A minibinder against a putative gamma-glutamylcyclotransferase

Our starting design was a 94-residue minibinder that sat with its second and third helices against the target, a putative gamma-glutamylcyclotransferase from a Hydrogenedentes bacterium. All the structures and outcomes here were predicted by computer, and none was checked by experiment.

The target's sequence was: MNHLVFAYGTLLISGVQEAVLGRAIPGRPDRLRGYRKTTLQDGTDSFPNLAPEADGRVDGRVIEVTQDELNRIDMYEGDLYARHRVTLESGTEAWVYYS

The binder began as: NKEDRIYEVARILIIGGKEYNISIKVTYKQLPYAQMFLGLFSVRSKMKFEGKGLEDAELILRKIKRLIKQYSGLEDIKPVIELAKAIVKLIEAN

The two are predicted to dock like this:
């Protein structure tokens, strides 16, 4: 069973995809409405995050991954983020990672 | 511990004319401890690094540091160590 993931952060980088997934997946451009990019703080370190915002838009890309690849993304995103189900501007349903 | 497998990776990376010291020490099987040290030396740069490229590299390294901390003491640290090695190589190549 394959999954769709909306990437908006470092997972967009092909080298990161190679390291995490074992392959590059260019995907297709899409947009998440109702959110804006924000910053997650962990001590003195900051990380990309999303927060609800009625008029917000976040550009990103949708990648199609296997279950094993999804598990690797879960490991890469870690416990700072949770996986959420969203409907993108295109109508595509996908997973997205934010706190 | 003599029963534990210890991974040590030490690299000096140069990103945007700055030196980064990365040291990962992990004790496999019992209480893996992982440390990522980013030593920053200001060096006059003759390299043509993009500001975004440097920000991406620093963000990825902070992410790896966080993952090593999260999985410290867990059996799942092994795939995190392999990911860290792959990421270090990626940054070294760019």
């Amino acid at each position: 069973m394959n999954h769709l993931v909306f990437a908006y952060g470092t997972l967009l980088i092909s080298g990161v995809q190679e390291a995490v997934l074992g392959r590059a997946i260019p995907g297709r451009p899409d947009r998440l409405r109702g959110y804006r990019k924000t910053t997650l703080q962990d001590g003195t370190d900051s990380f990309p995050n999303l927060a609800p915002e009625a008029d917000g838009r976040v550009d990103g890309r949708v990648i199609e991954v296997t279950q094993d690849e999804l598990n690797r993304i879960d490991m890469y995103e870690g416990d700072l983020y949770a996986r959420h189900r969203v409907t993108l501007e295109s109508g595509t349903e996908a997973w997205v990672y934010y706190s | 511990n003599k029963e534990d497998r210890i991974y040590e990776v030490a690299r000096i990376l140069i990103i945007g004319g700055k030196e980064y010291n990365i040291s990962i020490k992990v004790t496999y099987k019992q209480l893996p401890y992982a440390q990522m040290f980013l030593g920053l030396f200001s060096v006059r740069s003759k390299m043509k690094f993009e500001g975004k490229g440097l920000e991406d590299a620093e963000l990825i390294l902070r992410k790896i540091k966080r993952l090593i901390k999260q999985y410290s003491g867990l059996e799942d640290i092994k795939p995190v160590i392999e990911l860290a090695k792959a990421i270090v190589k990626l940054i070294e190549a760019n």

Along the binder's second helix, Leu59 lay against the target's Thr10, Phe47 and Pro48, and Ile60 against its Thr10 and Val16. Further along, the binder's Arg62, Lys63, Lys65 and Arg66 met an acidic surface formed by the target's Asp42, Asp45, Glu77 and Asp79. The third helix covered the target's Gly15, Ala19, Val20 and Met75. Each round made changes to the best binder so far, which we'll call the template.

Round one was R62P, and the prediction, in short, was a setback. The arginine had rested on the target's Asp45 and Phe47 and hydrogen-bonded to the backbone of Ser46. With proline, the binder could not be placed reliably. Proline cannot donate that bond and tends to distort a helix, and either effect may have mattered.

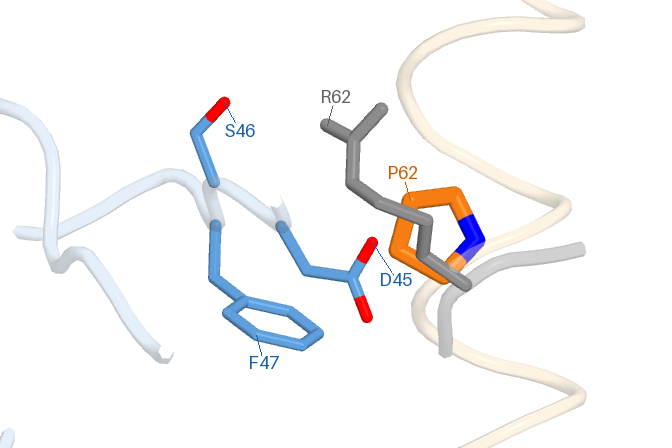
R62P beside the target's Asp45, Ser46 and Phe47, with the old side chain in gray, the new in orange and target residues in blue. These views use one predicted model apiece and draw its polar contacts as dashes; some don't hold up in repeat predictions, and the text doesn't count them.

In round two, introducing K63L and L67I greatly decreased the predicted affinity. Lys63 had formed a salt bridge with the target's Glu77 while lying along Phe47 and Tyr76, and the binder's Leu67 had also touched that tyrosine. No convincing complex emerged. Losing the charge or putting a beta-branched residue in the helix could be responsible, but we cannot separate the two.

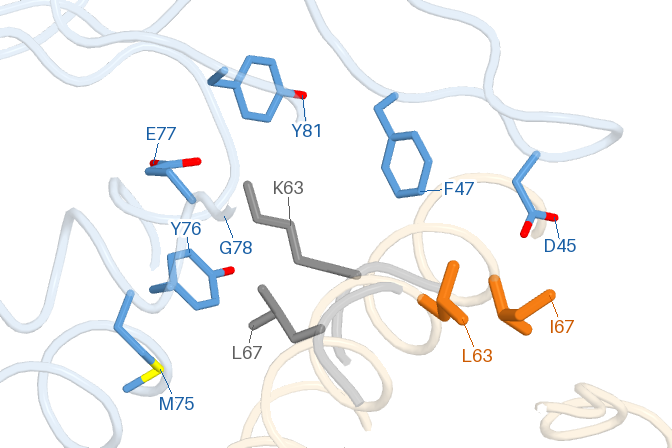
K63L and L67I laid onto the earlier pose, near the target's Phe47, Tyr76 and Glu77.

Round three altered the binder by L67M and Y71R, and its modelled grip stayed about as it was. Methionine only grazed the target's Tyr76, and arginine gave up the tyrosine's contact with the target's Met75. New contacts elsewhere, including the binder's Glu82 against the target's Ala19, may have compensated. Neither change was kept.

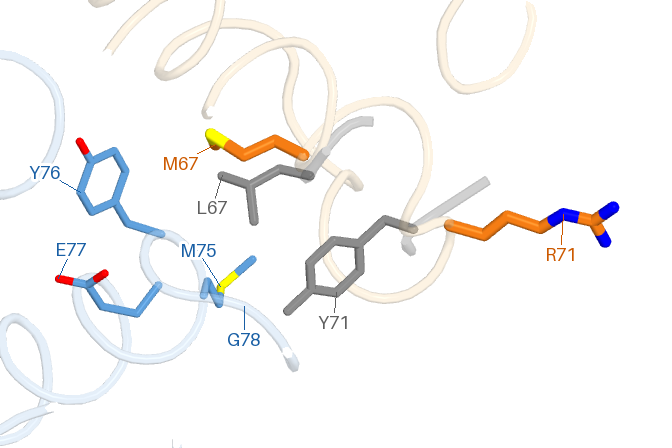
L67M and Y71R with the target's Met75, Tyr76, Glu77 and Gly78.

With R62K and K69L included in round four, the binder was predicted to underperform the template. Its position on the target became uncertain. Lys69 had made no lasting contact, so suspicion fell on the loss of Arg62: lysine keeps the charge but lacks the flat, hydrogen-bonding end that may suit the target's Ser46 and Phe47.

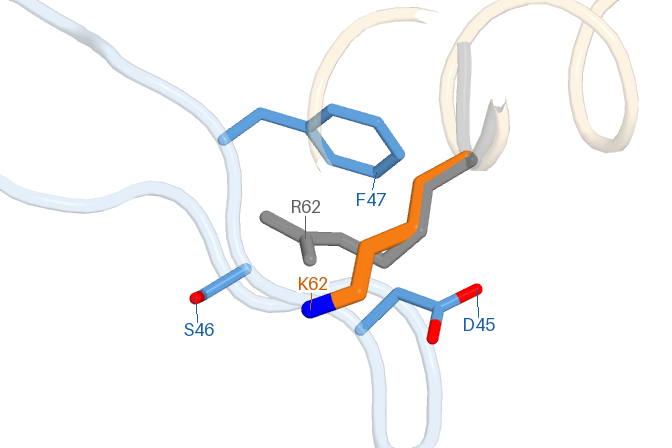
R62K with the target's Asp45, Ser46 and Phe47.

For Q70W, in round five, the computed verdict was a setback. Glutamine had fitted against the target's loop at Gly78 and Asp79, hydrogen-bonding to the latter's backbone. The variant had no dependable pose, perhaps because a bulky ring could not reproduce that small polar fit.

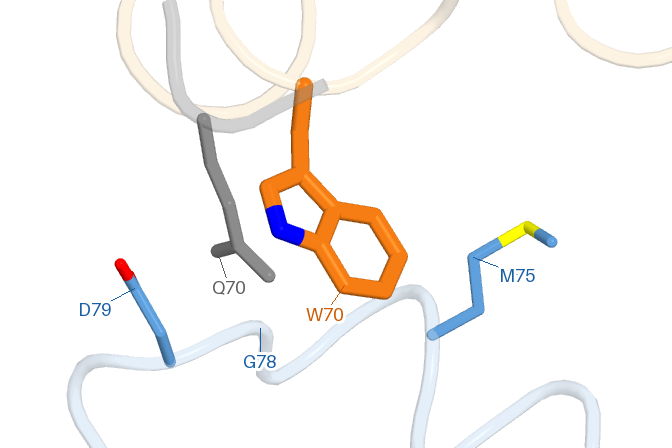
Q70W with the target's Met75, Gly78 and Asp79.

Introducing L59M in round six lowered the expected affinity. Leucine had nestled among the target's Thr10, Phe47 and Pro48, and methionine left the docking unresolved. Both are hydrophobic, so this spot probably preferred leucine's branched shape to a longer, more flexible chain.

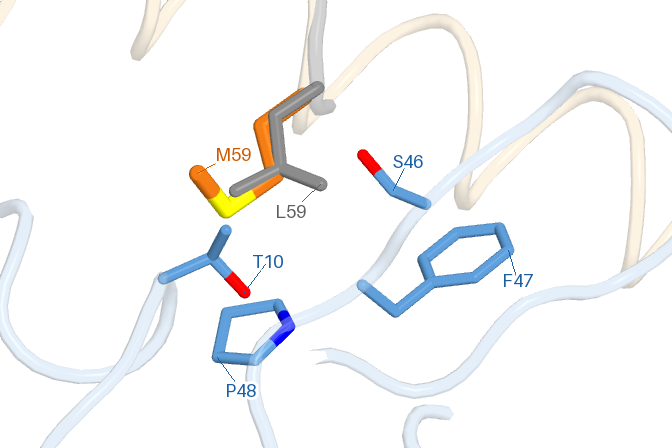
L59M with the target's Thr10, Ser46, Phe47 and Pro48.

In round seven the binder was altered by V80I, and its predicted grip loosened. Valine, on the third helix, had touched the target's Met75. An extra carbon may have crowded that spot, but there was no trustworthy pose to check. The starting design was still the template.

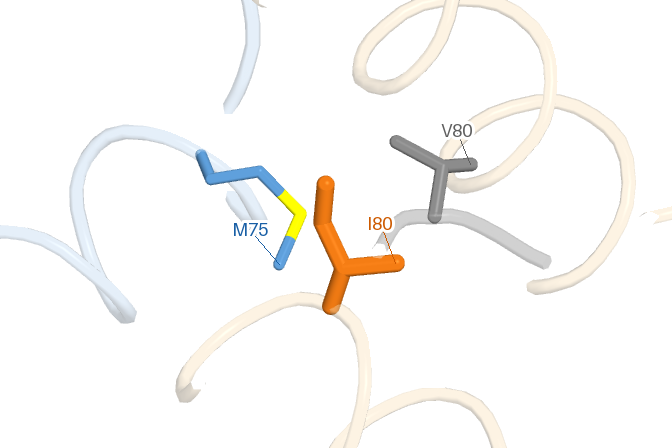
V80I laid onto the earlier pose, beside the target's Met75.

Carrying I60K in round eight, the binder was predicted to outbind the template by a wide margin. Isoleucine had touched the target's Thr10 and Val16, whereas lysine found no steady partner, and the whole binder shifted. On its first helix, Pro32 and Tyr33 now met the target's Met75, and Gln35 hydrogen-bonded to the target's Arg72. Meanwhile the binder's Lys63 and Lys65 lost their salt bridges, and its Asp56 left the target's Ile13. The gain seemed to come from the new seating more than from any contact of the lysine. This became the template.

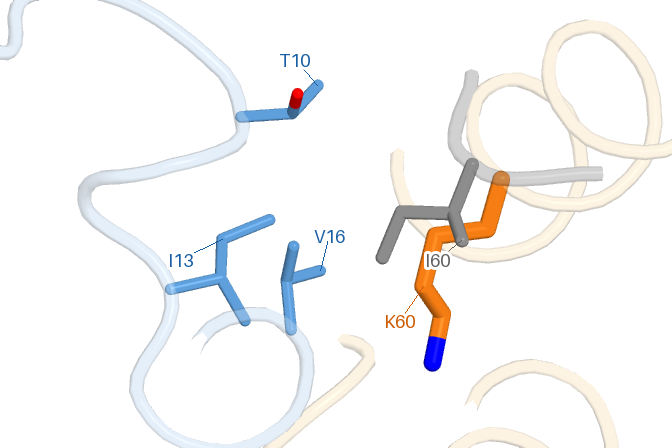
I60K with the target's Thr10, Ile13 and Val16.

Round nine, G39L, amounted to a large predicted setback. This first-helix glycine had just brushed the target's Ala19, and with leucine no clear binding arrangement remained. Most likely the helix passed too close to the target to leave room for a large side chain.

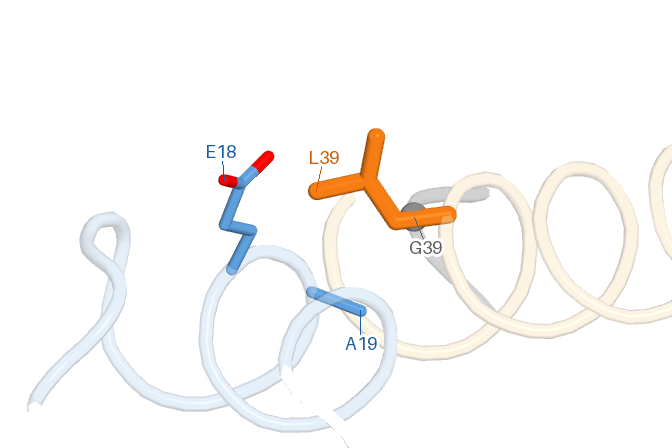
G39L with the target's Glu18 and Ala19.

Introducing L40Q in round ten sharply reduced the computed affinity. Leucine had covered a hydrophobic patch made of the target's Val16, Ala19 and Tyr76, and the glutamine variant had no reliable placement. Burying an amide without hydrogen-bond partners is costly, which could explain the result.

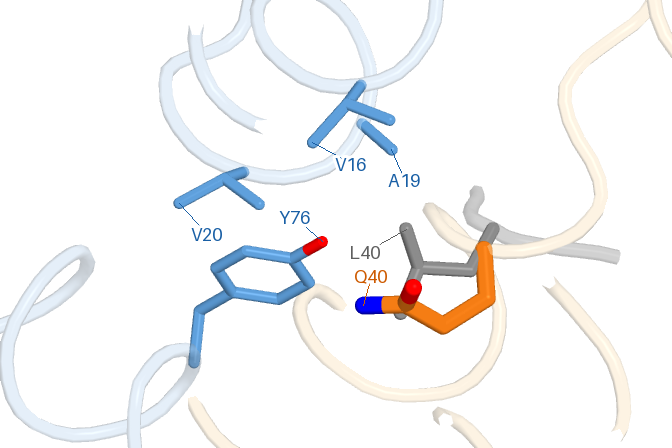
L40Q laid onto the earlier pose, with the target's Val16, Ala19, Val20 and Tyr76.

Round eleven brought in E50R, which kept the modelled grip much as it was. Neither side chain engaged the target consistently, which may be why reversing the charge mattered so little. The binder's Asp56 regained the target's Ile13, but the change was not carried forward.

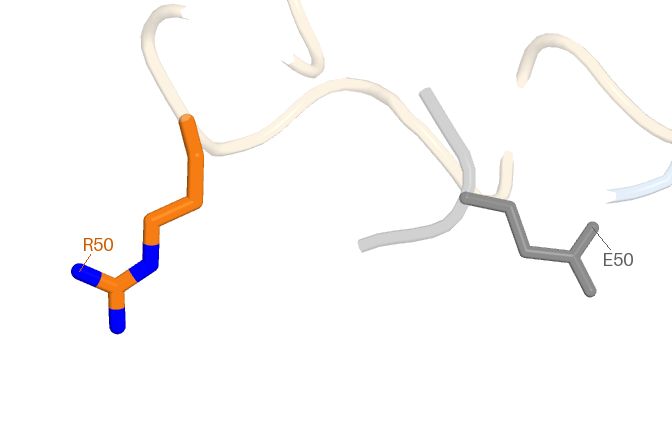
E50R, with the old binder laid onto the new pose and no target residue close enough to draw.

With F49H and L74D in round twelve, the binder was expected to outbind the template. Neither position, one in the first helix and one in a loop, had a steady target contact before or after. Elsewhere, the binder's Leu59 lost touch with the target's Thr10, and its Arg62 lost the bond to the target's Ser46 backbone. Both changes made hydrophobic positions more polar, but the contacts did not explain the gain. The pair went into the template.

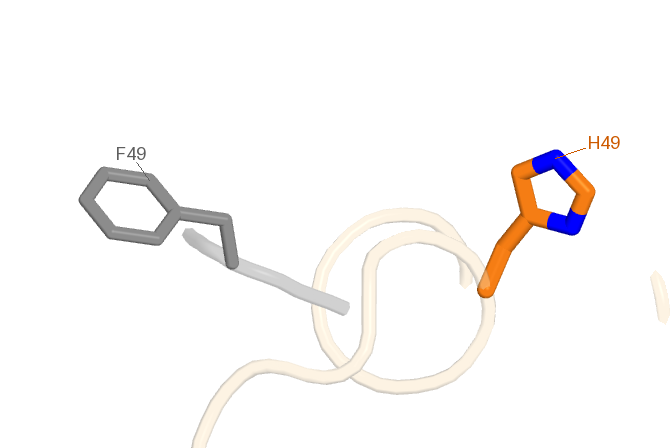
F49H, with the old binder laid onto the new pose and no target residue within drawing range.

Round thirteen was K60I, restoring the original residue, and the prediction was an improvement. By then the lysine had come to rest on the target's Val16, and isoleucine kept that contact. The binder's Met47 and Asp56 also settled against the target's Ile13, and its Leu59 returned to the target's Thr10. Apparently, with the first helix already engaged, a hydrophobic side chain suited this largely nonpolar corner. Since round eight had favored the opposite swap, the preference evidently depended on the rest of the binder. The change was kept.

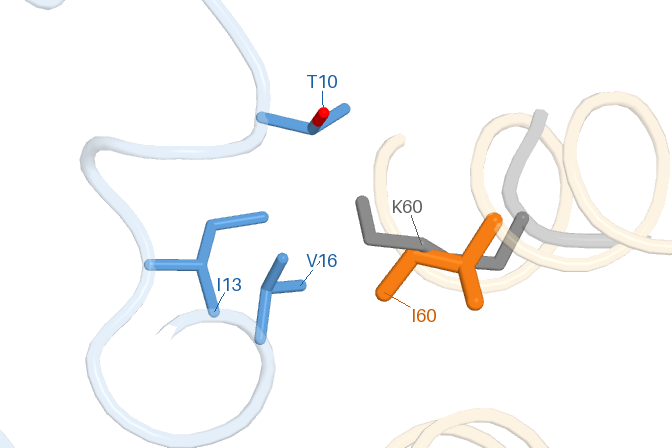
K60I with the target's Thr10, Ile13 and Val16.

Introducing P32R in round fourteen left the predicted affinity essentially unchanged. Proline had leaned on the target's Met75, while arginine lay against the target's Arg72, bringing like charges together. The binder's Lys63 recovered its salt bridge to the target's Glu77, but the binder's Gln35 and Met47 lost their contacts. Gains and losses may have cancelled, and the template stood.

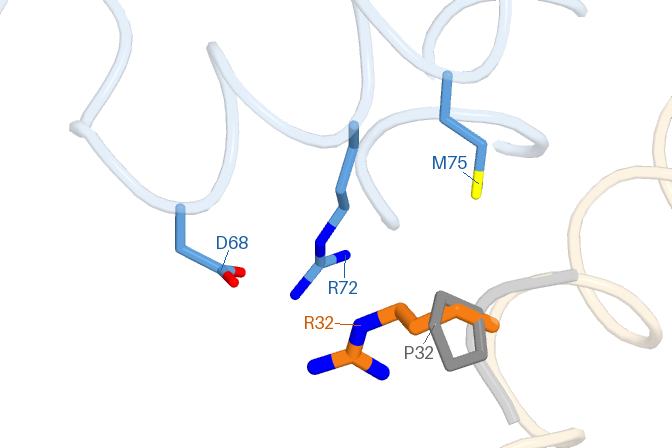
P32R with the target's Asp68, Arg72 and Met75.

In round fifteen the binder was altered by K69L, and its computed grip held about level. Lysine had only skimmed the target's Asp42, and leucine made no lasting contact. The change was not adopted. It strengthened the case against R62K in round four, although the template had since changed.

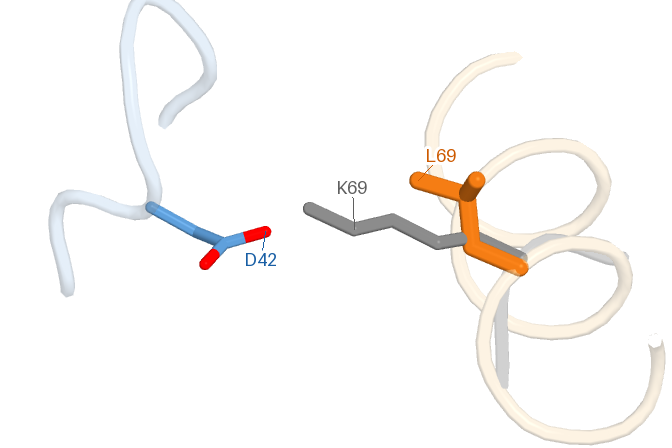
K69L with the target's Asp42.

With Q35M included in round sixteen, the binder was predicted to track the template closely. Glutamine's hydrogen bond to the target's Arg72 gave way to a faint touch of methionine on the target's Ala19, while the binder's Pro32 picked up contact with that arginine. The bond therefore looked dispensable, but the template kept its glutamine.

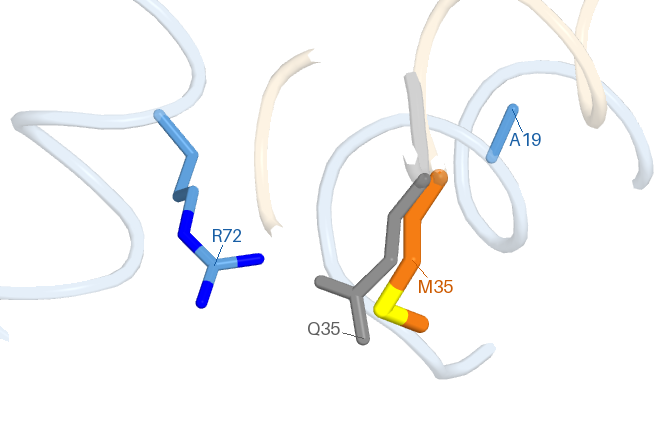
Q35M with the target's Ala19 and Arg72.

The best design overall was the one from round thirteen: NKEDRIYEVARILIIGGKEYNISIKVTYKQLPYAQMFLGLFSVRSKMKHEGKGLEDAELILRKIKRLIKQYSGDEDIKPVIELAKAIVKLIEAN

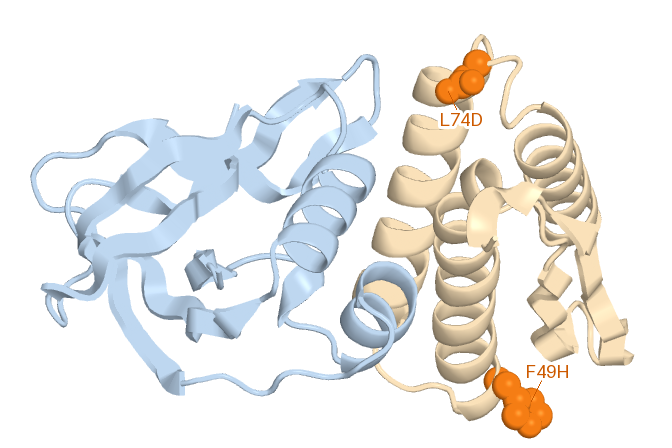
The whole final complex, with the target in pale blue, the binder in pale orange and the side chains that differ from the start as orange spheres.

This design was predicted to bind far better than the start, and its interface was modelled with confidence. Because position 60 had changed and changed back, it differed only by F49H and L74D, which were never tried separately. Yet it now met the target with its first and second helices, where the start had used its second and third.

So what did this target want from a binder? On the second helix, the predictions favored branched hydrophobic side chains: Leu59 for the target's Thr10, Phe47 and Pro48 and, in the final setting, Ile60 for its Val16. Beside them they favored long, positive side chains lying across the target's Phe47. In the final complex, Arg62 hydrogen-bonded to the target's Ser46 backbone, Lys63 bonded to its Tyr76 and Glu77 backbone, and Arg66, which was never varied, formed salt bridges with its Asp42 and Asp79. The binder's Gln70 supplied a slim polar partner for the target's loop at Asp79.

On the first helix, the predictions favored tiny Gly39 and hydrophobic Leu40 opposite the target's Ala19, with the binder's Pro32, Tyr33 and Met36 gathered around the target's Met75. They tolerated the swaps tried at binder positions 32, 35, 50 and 69. They argued against bulk at 39 or 70, a polar residue at 40, methionine at 59, proline or lysine at 62, the pairing of K63L with L67I and, in the starting pose, isoleucine at 80.